# Substitutions in an antibody Fv against a Streptomyces helix-turn-helix protein

The target is a helix-turn-helix domain-containing protein from Streptomyces.

Target sequence: MSTRTYRLEDPGLLRRLMQRTGDGRAVSIRGLAEATGVHHSTIGHLLTGQQETASEDLAQAIADRVGVDLAILWIQDGRTARSLRRLVMTA

Starting Fv, numbered sequentially along each chain: VH: EVQLVESGGGLVQPGRSLRLSCTTSGFKFKYVSMSWFRQAPGKGLEWVGFIKDKLDNYTAEYAAFVKGRFTISRDDSRSIAYLQMTSLKPEDTAVYYCSRGLELGSYYEYWGQGTLVTVSS VL: DILMTQTPLSLSVTPGQPASISCKSSQSLLDSDGYNLLYWYLQKPGQSPQLLIYEASNRYSGVPERFSGSGSGTDFTLKIRRVEAEDVGVYYCMQSLQTPVTFGQGTKVEIK

This is the structural model for those sequences.
């Protein structure tokens, strides 16, 4: 089982990418929530930094919708030293 | 957890100045816009203005009644928004609230407890 | 400016009975994506405003099911199916489609 989580270090970068996605069109908070299958409050809380992390699936879906590689927006979140050692080997 | 705390209210004479502070925690202040609202005793809620974040060049907008007397500013390093009020009038007597948003069309889900400004001789 | 008009301005309700509050805007509150940027707040005595309904019809987290919002464009309604003592306070509608952000005058709900 992999329960990797990712940290959004720069909500400002996400907001900027939402204004001009990879195809040049903007996507709203509601549009991004719809495309990624989450409630729009989740996107809002990521953008405010109230929520700092997301699941691997959500982080990937957000990156895909705005048209960038996962690593542009997301850093794999820190875990316990034991947990991190195992997950690093599978990433 | 999200917290917003307004401070700096008090009794002041007409024509004087007062600066209110909105101290925040539980989110990344530098990525949000900040609004000020007010409520005169026994009256309804009224929007005072907002200030956007750095990505939008800290632009601010104000309600018409402000007429250049109030200025909204922010200190992103301290996570504080300010409302500088000058040329205060008795009609400015109100409880002042701050709240955060992200963009036009935001709803304001977190409000501070408010700080009372009384403008009286 | 978008004028927001609430009716009634005061409402006295027997506990357990329904309450209905109207909010009318001077122009449509639909945004370009088809969302109504209309919000309902409750201000209980001595407290700050709290969000009840966002985008006309969606209950905010933790809001009891007895609250519901409806309407579109310029005509909106907040309903409380069975008023409880804790529902006492002043209800405001708010639009955030454009600046200035504007509120209705408020509807004071009391238990008789």
């Amino acid at each position: 089982m992999s329960t990797r989580t990712y940290r959004l270090e720069d909500p400002g970068l996400l907001r900027r990418l939402m204004q001009r996605t990879g195809d040049g069109r903007a996507v709203s908070i509601r549009g991004l929530a719809e495309a990624t299958g989450v409630h729009h409050s989740t996107i809002g809380h990521l953008l405010t930094g109230q929520q700092e992390t997301a699941s691997e699936d959500l982080a990937q879906a957000i990156a895909d919708r705005v048209g960038v590689d996962l690593a542009i927006l997301w850093i794999q979140d820190g875990r316990t030293a034991r947990s991190l050692r195992r997950l690093v080997m599978t990433a | 957890e999200v917290q917003l705390v307004e401070s700096g209210g008090g009794l002041v004479q007409p024509g004087r100045s007062l600066r209110l502070s909105c101290t925040t925690s539980g989110f990344k202040f530098k990525y949000v816009s900040m609004s000020w609202f007010r409520q005169a005793p026994g009256k309804g809620l009224e929007w005072v203005g907002f200030i956007k974040d750095k990505l939008d060049n800290y632009t601010a907008e104000y309600a018409a009644f402000v007429k250049g007397r109030f200025t909204i500013s922010r200190d992103d390093s301290r996570s504080i928004a300010y409302l500088q009020m000058t040329s205060l009038k008795p009609e400015d007597t109100a409880v002042y609230y701050c709240s955060r948003g992200l963009e036009l069309g935001s709803y304001y889900e977190y409000w501070g407890q408010g700080t009372l400004v009384t403008v009286s001789s | 400016d978008i004028l927001m008009t609430q009716t009634p301005l005061s409402l006295s309700v027997t506990p357990g009975q329904p309450a209905s509050i109207s909010c009318k805007s001077s122009q449509s509150l639909l945004d370009s994506d088809g969302y109504n940027l209309l919000y309902w707040y409750l201000q209980k005595p001595g407290q700050s405003p709290q969000l009840l309904i966002y985008e006309a019809s969606n209950r905010y987290s933790g809001v009891p099911e007895r609250f519901s919002g409806s309407g579109s464009g310029t005509d909106f309604t907040l309903k409380i199916r069975r008023v409880e003592a804790e529902d006492v306070g002043v209800y405001y509608c708010m639009q955030s489609l454009q600046t200035p952000v504007t509120f209705g005058q408020g509807t004071k709900v009391e238990i008789k």

All structures and binding effects are computed rather than measured.

Design 1. The binder bearing heavy D56N is predicted to hold the target far less well than the baseline, here the starting Fv. Heavy D56 in CDR-H2 forms a salt bridge with target R15, and the variant cannot be placed reliably. Asparagine is similar in size but neutral, which suggests that the charge matters.

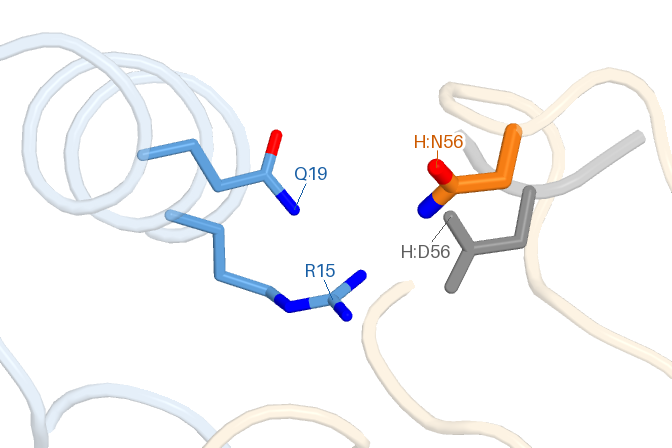
Heavy D56N near target R15 and Q19, with the old side chain gray, the new one orange and target residues blue. Here and below, any dashes link polar atoms that lie close in one sampled model; the description keeps to bonds found in a majority of the models.

Design 2. The computed effect of heavy G26R is a large reduction in binding. Heavy G26 in CDR-H1 only grazes target Q50, and the arginine variant has no dependable pose. Lost contacts explain little; the loop may need glycine's flexibility or small size.

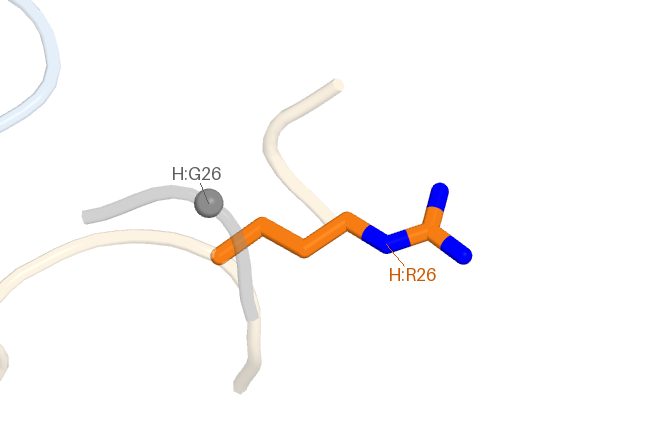
Heavy G26R, with no target residue close enough to draw.

Design 3. In this model, heavy Y31D with heavy L55A leaves binding far weaker. Heavy Y31 in CDR-H1 hydrogen-bonds to target D10 and rests on P11 and G12, while heavy L55 in CDR-H2 lies against target G12, R15 and R16. Both replacements shed nonpolar surface and no reliable complex emerges, but their effects cannot be separated.

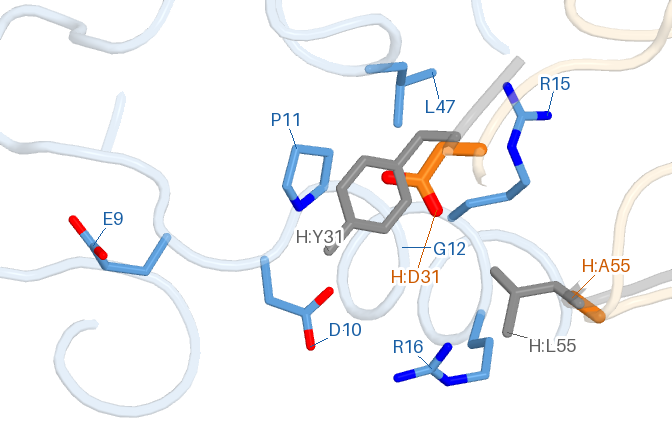
Heavy Y31D and L55A near target D10, P11, G12, R15 and R16.

Design 4. Heavy L102R gives what is predicted to be a far worse binder. Heavy L102 in CDR-H3 sits against target G44, L47 and T48, and the variant finds no convincing fit. A long, charged side chain probably suits this largely nonpolar helical patch poorly.

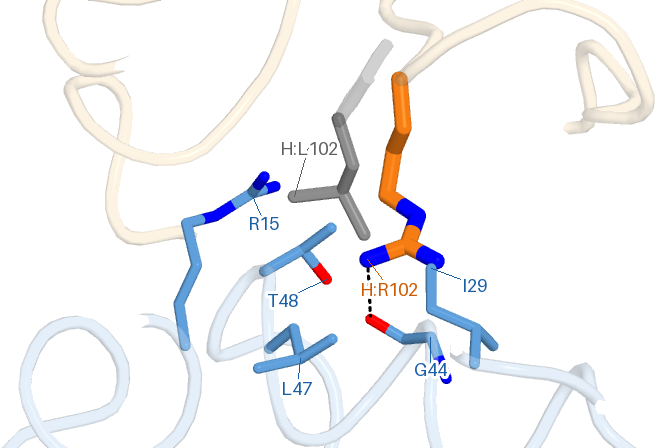
Heavy L102R near target I29, G44, L47 and T48.

Design 5. Set against the baseline, heavy Y110Q has inferior predicted binding. Heavy Y110 in CDR-H3 leans on target Q50 and hydrogen-bonds to it. Glutamine keeps no lasting contact, and heavy L55 also loses its packing against target G12. The ring likely provides reach and surface that glutamine lacks.

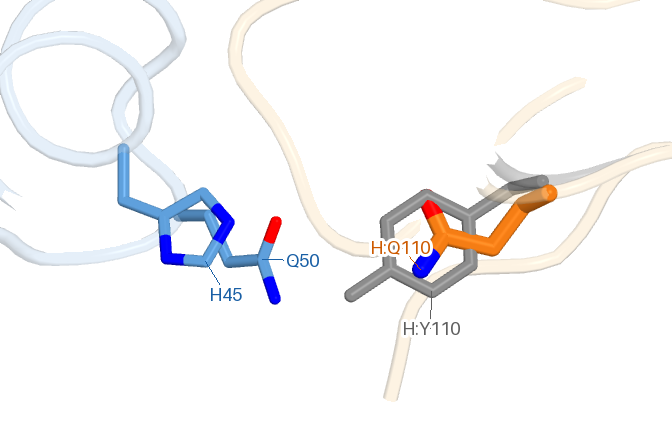
Heavy Y110Q near target H45 and Q50.

Design 6. The binder bearing light N58W is predicted to hold the target better than the baseline. Neither residue at this CDR-L2 position touches the target consistently at this stage, so direct contacts do not explain the gain. Light N58W joins the baseline.

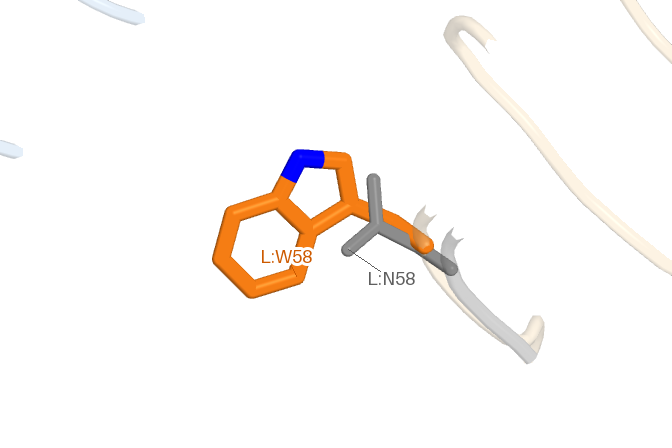
Light N58W, with no target residue close enough to draw.

Design 7. The computed effect of light S61I is about neutral. In CDR-L2, serine makes no stable contact, whereas isoleucine brushes target H39 and S41. Light W58 gains packing against target R30, but light D33 loses its hydrogen bond to target S28 and light Y54 lets go of target H39. These shifts may cancel, and the baseline stands.

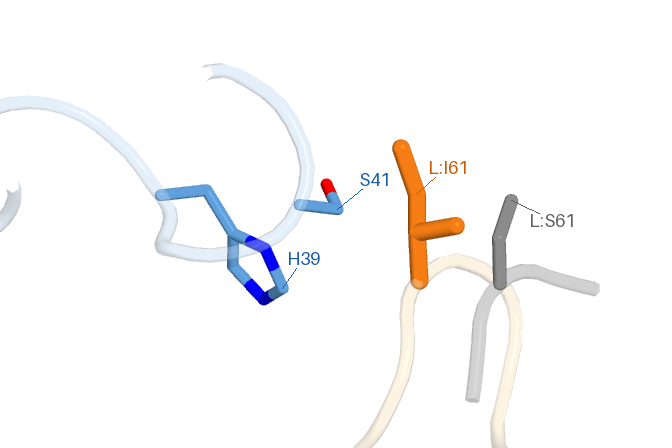
Light S61I near target H39 and S41.

Design 8. In this model, light L37R appears to weaken binding. The CDR-L1 leucine has no persistent contact, and arginine only just reaches target S28, while light W58 gains packing against target R30. These contacts do not account for the decline, and the substitution is set aside.

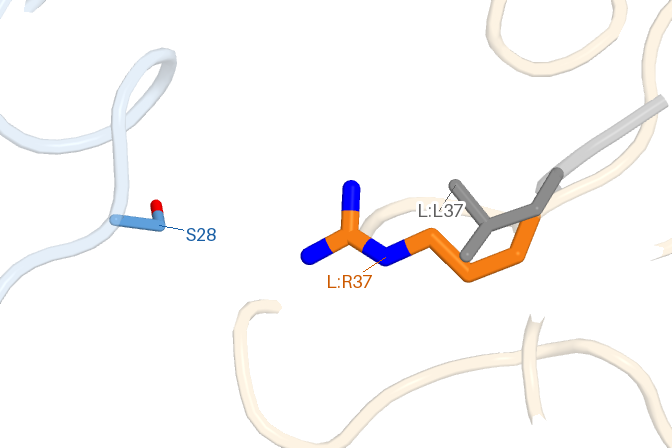
Light L37R near target S28.

Design 9. Heavy D56N with heavy L104I yields a binder expected to be worse than the baseline. The salt bridge from heavy D56 to target R15 fades to a marginal touch, as does the packing of heavy L104 in CDR-H3 against target I29. Design 1 implicates the lost charge, although the change in branching may contribute.

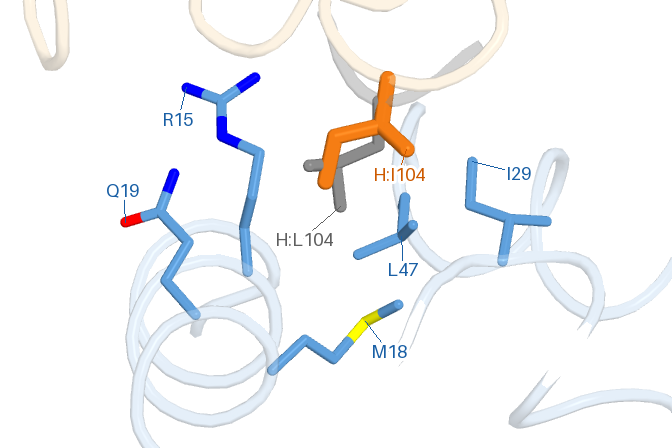
Heavy L104I near target R15, M18, Q19 and I29.

Design 10. Compared with the baseline, heavy Y31V has far inferior predicted binding. The tyrosine engages target D10, P11 and G12, while the valine variant has no trustworthy pose. Valine is short and lacks a hydroxyl, so it probably replaces neither the packing nor the hydrogen bond.

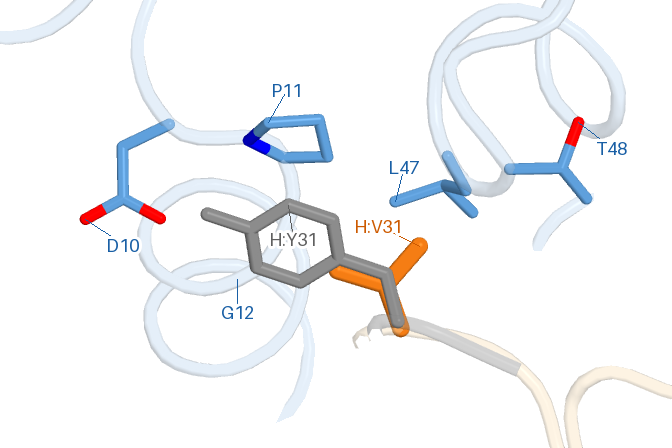
Heavy Y31V, laid onto the earlier pose, near target D10, P11 and G12.

Design 11. The binder bearing heavy K28L and heavy D53Y is predicted to hold the target far less well. Heavy K28 in CDR-H1 pairs with target E52, lies against P11 and G49, and shares a backbone hydrogen bond with T48. Heavy D53 in CDR-H2 pairs with target R15. The variant cannot be positioned reliably, and losing either salt bridge, or adding bulk, could be responsible.

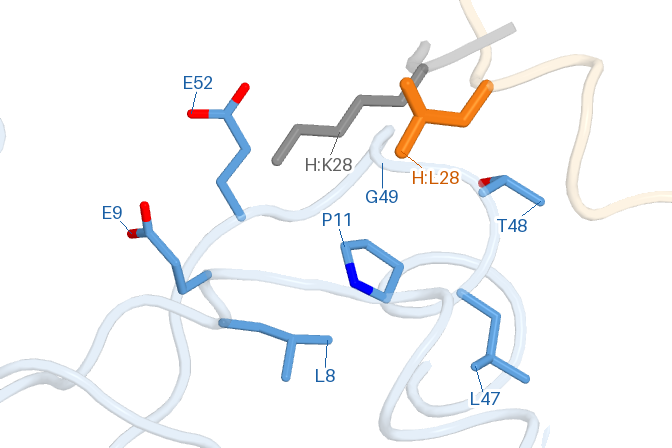
Heavy K28L near target P11, T48, G49 and E52.

Design 12. The computed effect of heavy V32T is a large reduction in binding. Both side chains at this CDR-H1 position rest against target T48, so the contacts alone give no explanation. Threonine may bury a hydroxyl without a partner where valine has a methyl group.

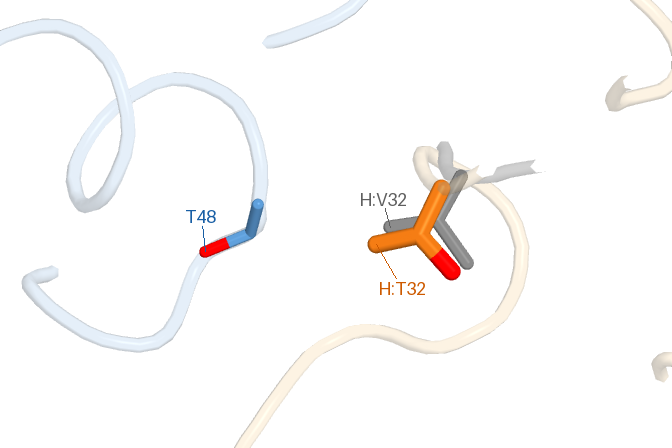
Heavy V32T near target T48.

Design 13. In this model, light N36S with light S61I appears to improve binding, and both enter the baseline. Light position 36 in CDR-L1 has no stable contact before or after, while light I61 now packs against target H39 and S41. Heavy K28 gains packing with target E52, and light W58 with target R30, although hydrogen bonds to target S28 and H39 are lost. Since light S61I alone is about neutral, light N36S probably helps indirectly, by itself or in combination.

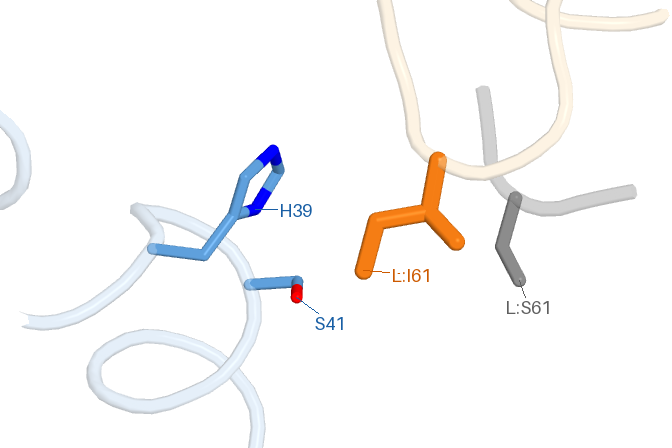
Light S61I near target H39 and S41.

Design 14. Heavy L102G makes for a far worse binder in the prediction. Glycine removes the side chain that covers target G44, L47 and T48, and no dependable complex results. The patch seems to need filling, though a looser loop could also hurt.

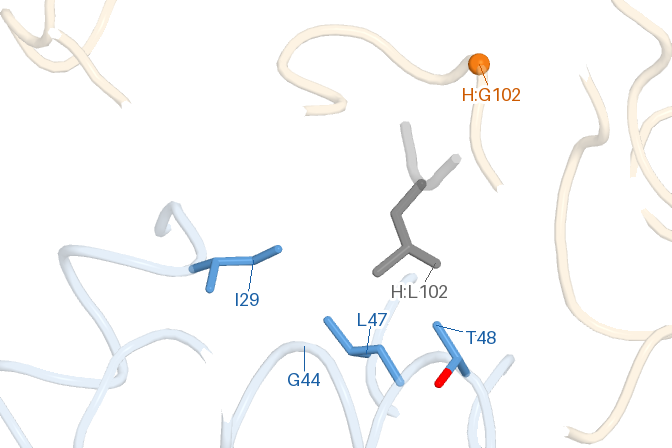
Heavy L102G, laid onto the earlier pose, near target G44, L47 and T48.

Design 15. Set against the baseline, heavy L102S with heavy E109S has far inferior predicted binding. These CDR-H3 substitutions remove the same leucine and a glutamate that hydrogen-bonds to target H45, leaving the pose unresolved. Designs 4 and 14 suggest that losing the leucine could suffice, so the glutamate's importance is uncertain.

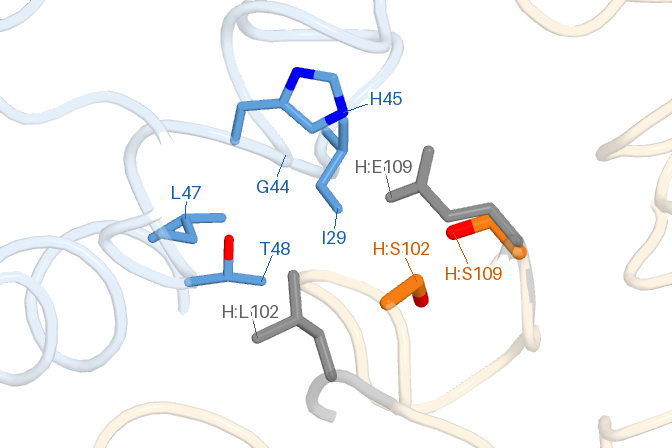
Heavy L102S and E109S, laid onto the earlier pose, near target G44, H45, L47 and T48.

Design 16. The binder bearing heavy R100Q is predicted to hold the target less well than the baseline. Heavy R100 in CDR-H3 hydrogen-bonds to target T48 and Q50, whereas glutamine, probably too short, merely skims T48. Heavy L104 also loses packing against target R15 and M18, and contacts gained at target H39 and H40 apparently do not compensate.

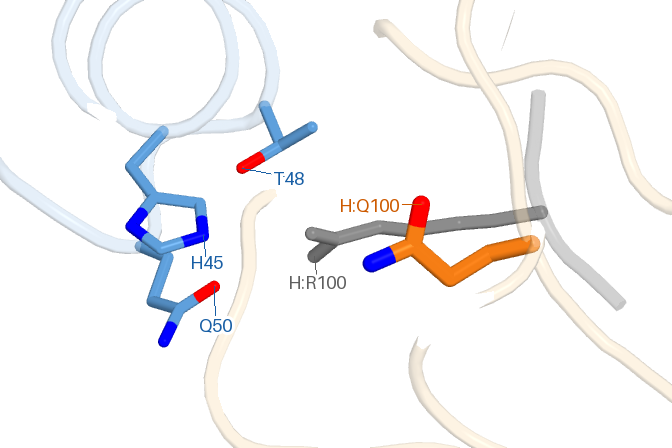
Heavy R100Q near target H45, T48 and Q50.

Design 17. The computed effect of heavy L102I is an improvement, and it joins the baseline. Isoleucine keeps leucine's contacts with target G44, L47 and T48 and adds I29, although light I61 loses its packing against target H39. The same nonpolar bulk, branched differently, seems to fit the patch better.

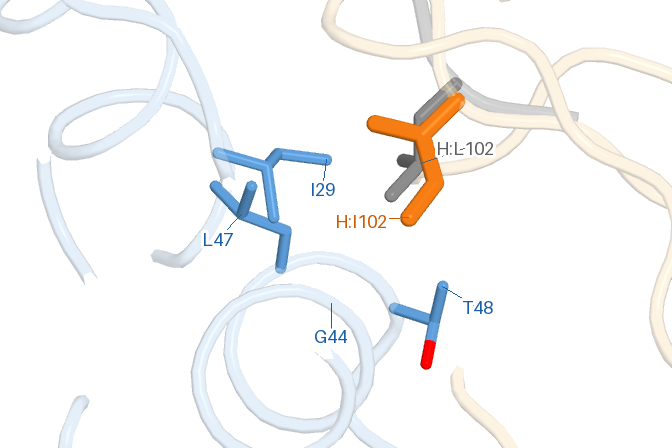
Heavy L102I near target I29, G44, L47 and T48.

Design 18. In this model, light L37R on the current baseline appears to improve binding, and it is kept. Arginine again grazes target S28 where leucine has no lasting contact, but now light D33 gains packing against that residue. The reversal from design 8 suggests a dependence on the intervening substitutions, perhaps the adjacent light N36S.

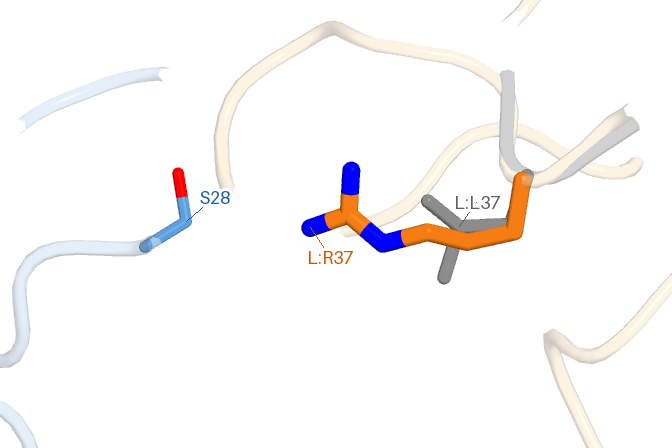
Light L37R near target S28.

Design 18 is the best overall, with predicted binding far better than that of the starting Fv and a confidently modelled interface. It carries heavy L102I and light N36S, L37R, N58W and S61I.

Final sequence: VH: EVQLVESGGGLVQPGRSLRLSCTTSGFKFKYVSMSWFRQAPGKGLEWVGFIKDKLDNYTAEYAAFVKGRFTISRDDSRSIAYLQMTSLKPEDTAVYYCSRGIELGSYYEYWGQGTLVTVSS VL: DILMTQTPLSLSVTPGQPASISCKSSQSLLDSDGYSRLYWYLQKPGQSPQLLIYEASWRYIGVPERFSGSGSGTDFTLKIRRVEAEDVGVYYCMQSLQTPVTFGQGTKVEIK

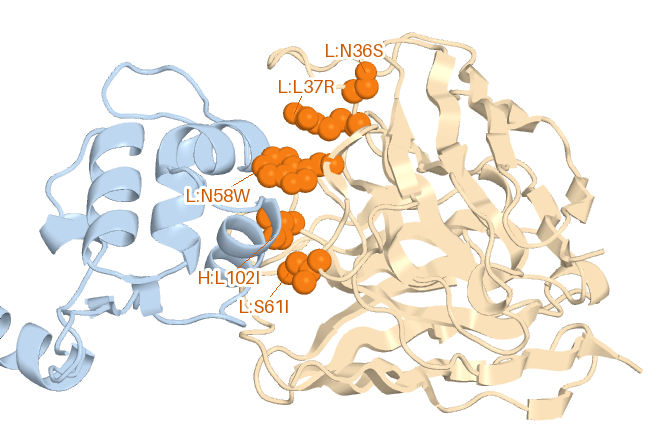
The final complex, with the target pale blue, the binder pale orange and side chains that differ from the start as orange spheres.

The predictions favor a branched, nonpolar side chain at heavy 102 against target I29, G44, L47 and T48, with isoleucine the best of those tried. Around target T48 and Q50 they favor nonpolar heavy V32 and the long, hydrogen-bonding heavy R100 and Y110. Aromatic heavy Y31 suits target P11 and G12, and acidic heavy D56 suits target R15. The salt bridges of heavy D53 and K28 also look worth keeping, though they are tested only together.

Most predicted gains come from light-chain positions that initially make no stable contact. In the final model, the large ring of light W58 spans target R30, A33, E34, H39 and H40, and light I61 meets target S41, while light R37 is favored only in the later background. The predictions disfavor neutralizing heavy D56, shrinking the tyrosines at heavy 31 and 110, putting arginine at heavy 26, adding polarity at heavy 32, and placing a charged or tiny residue at heavy 102.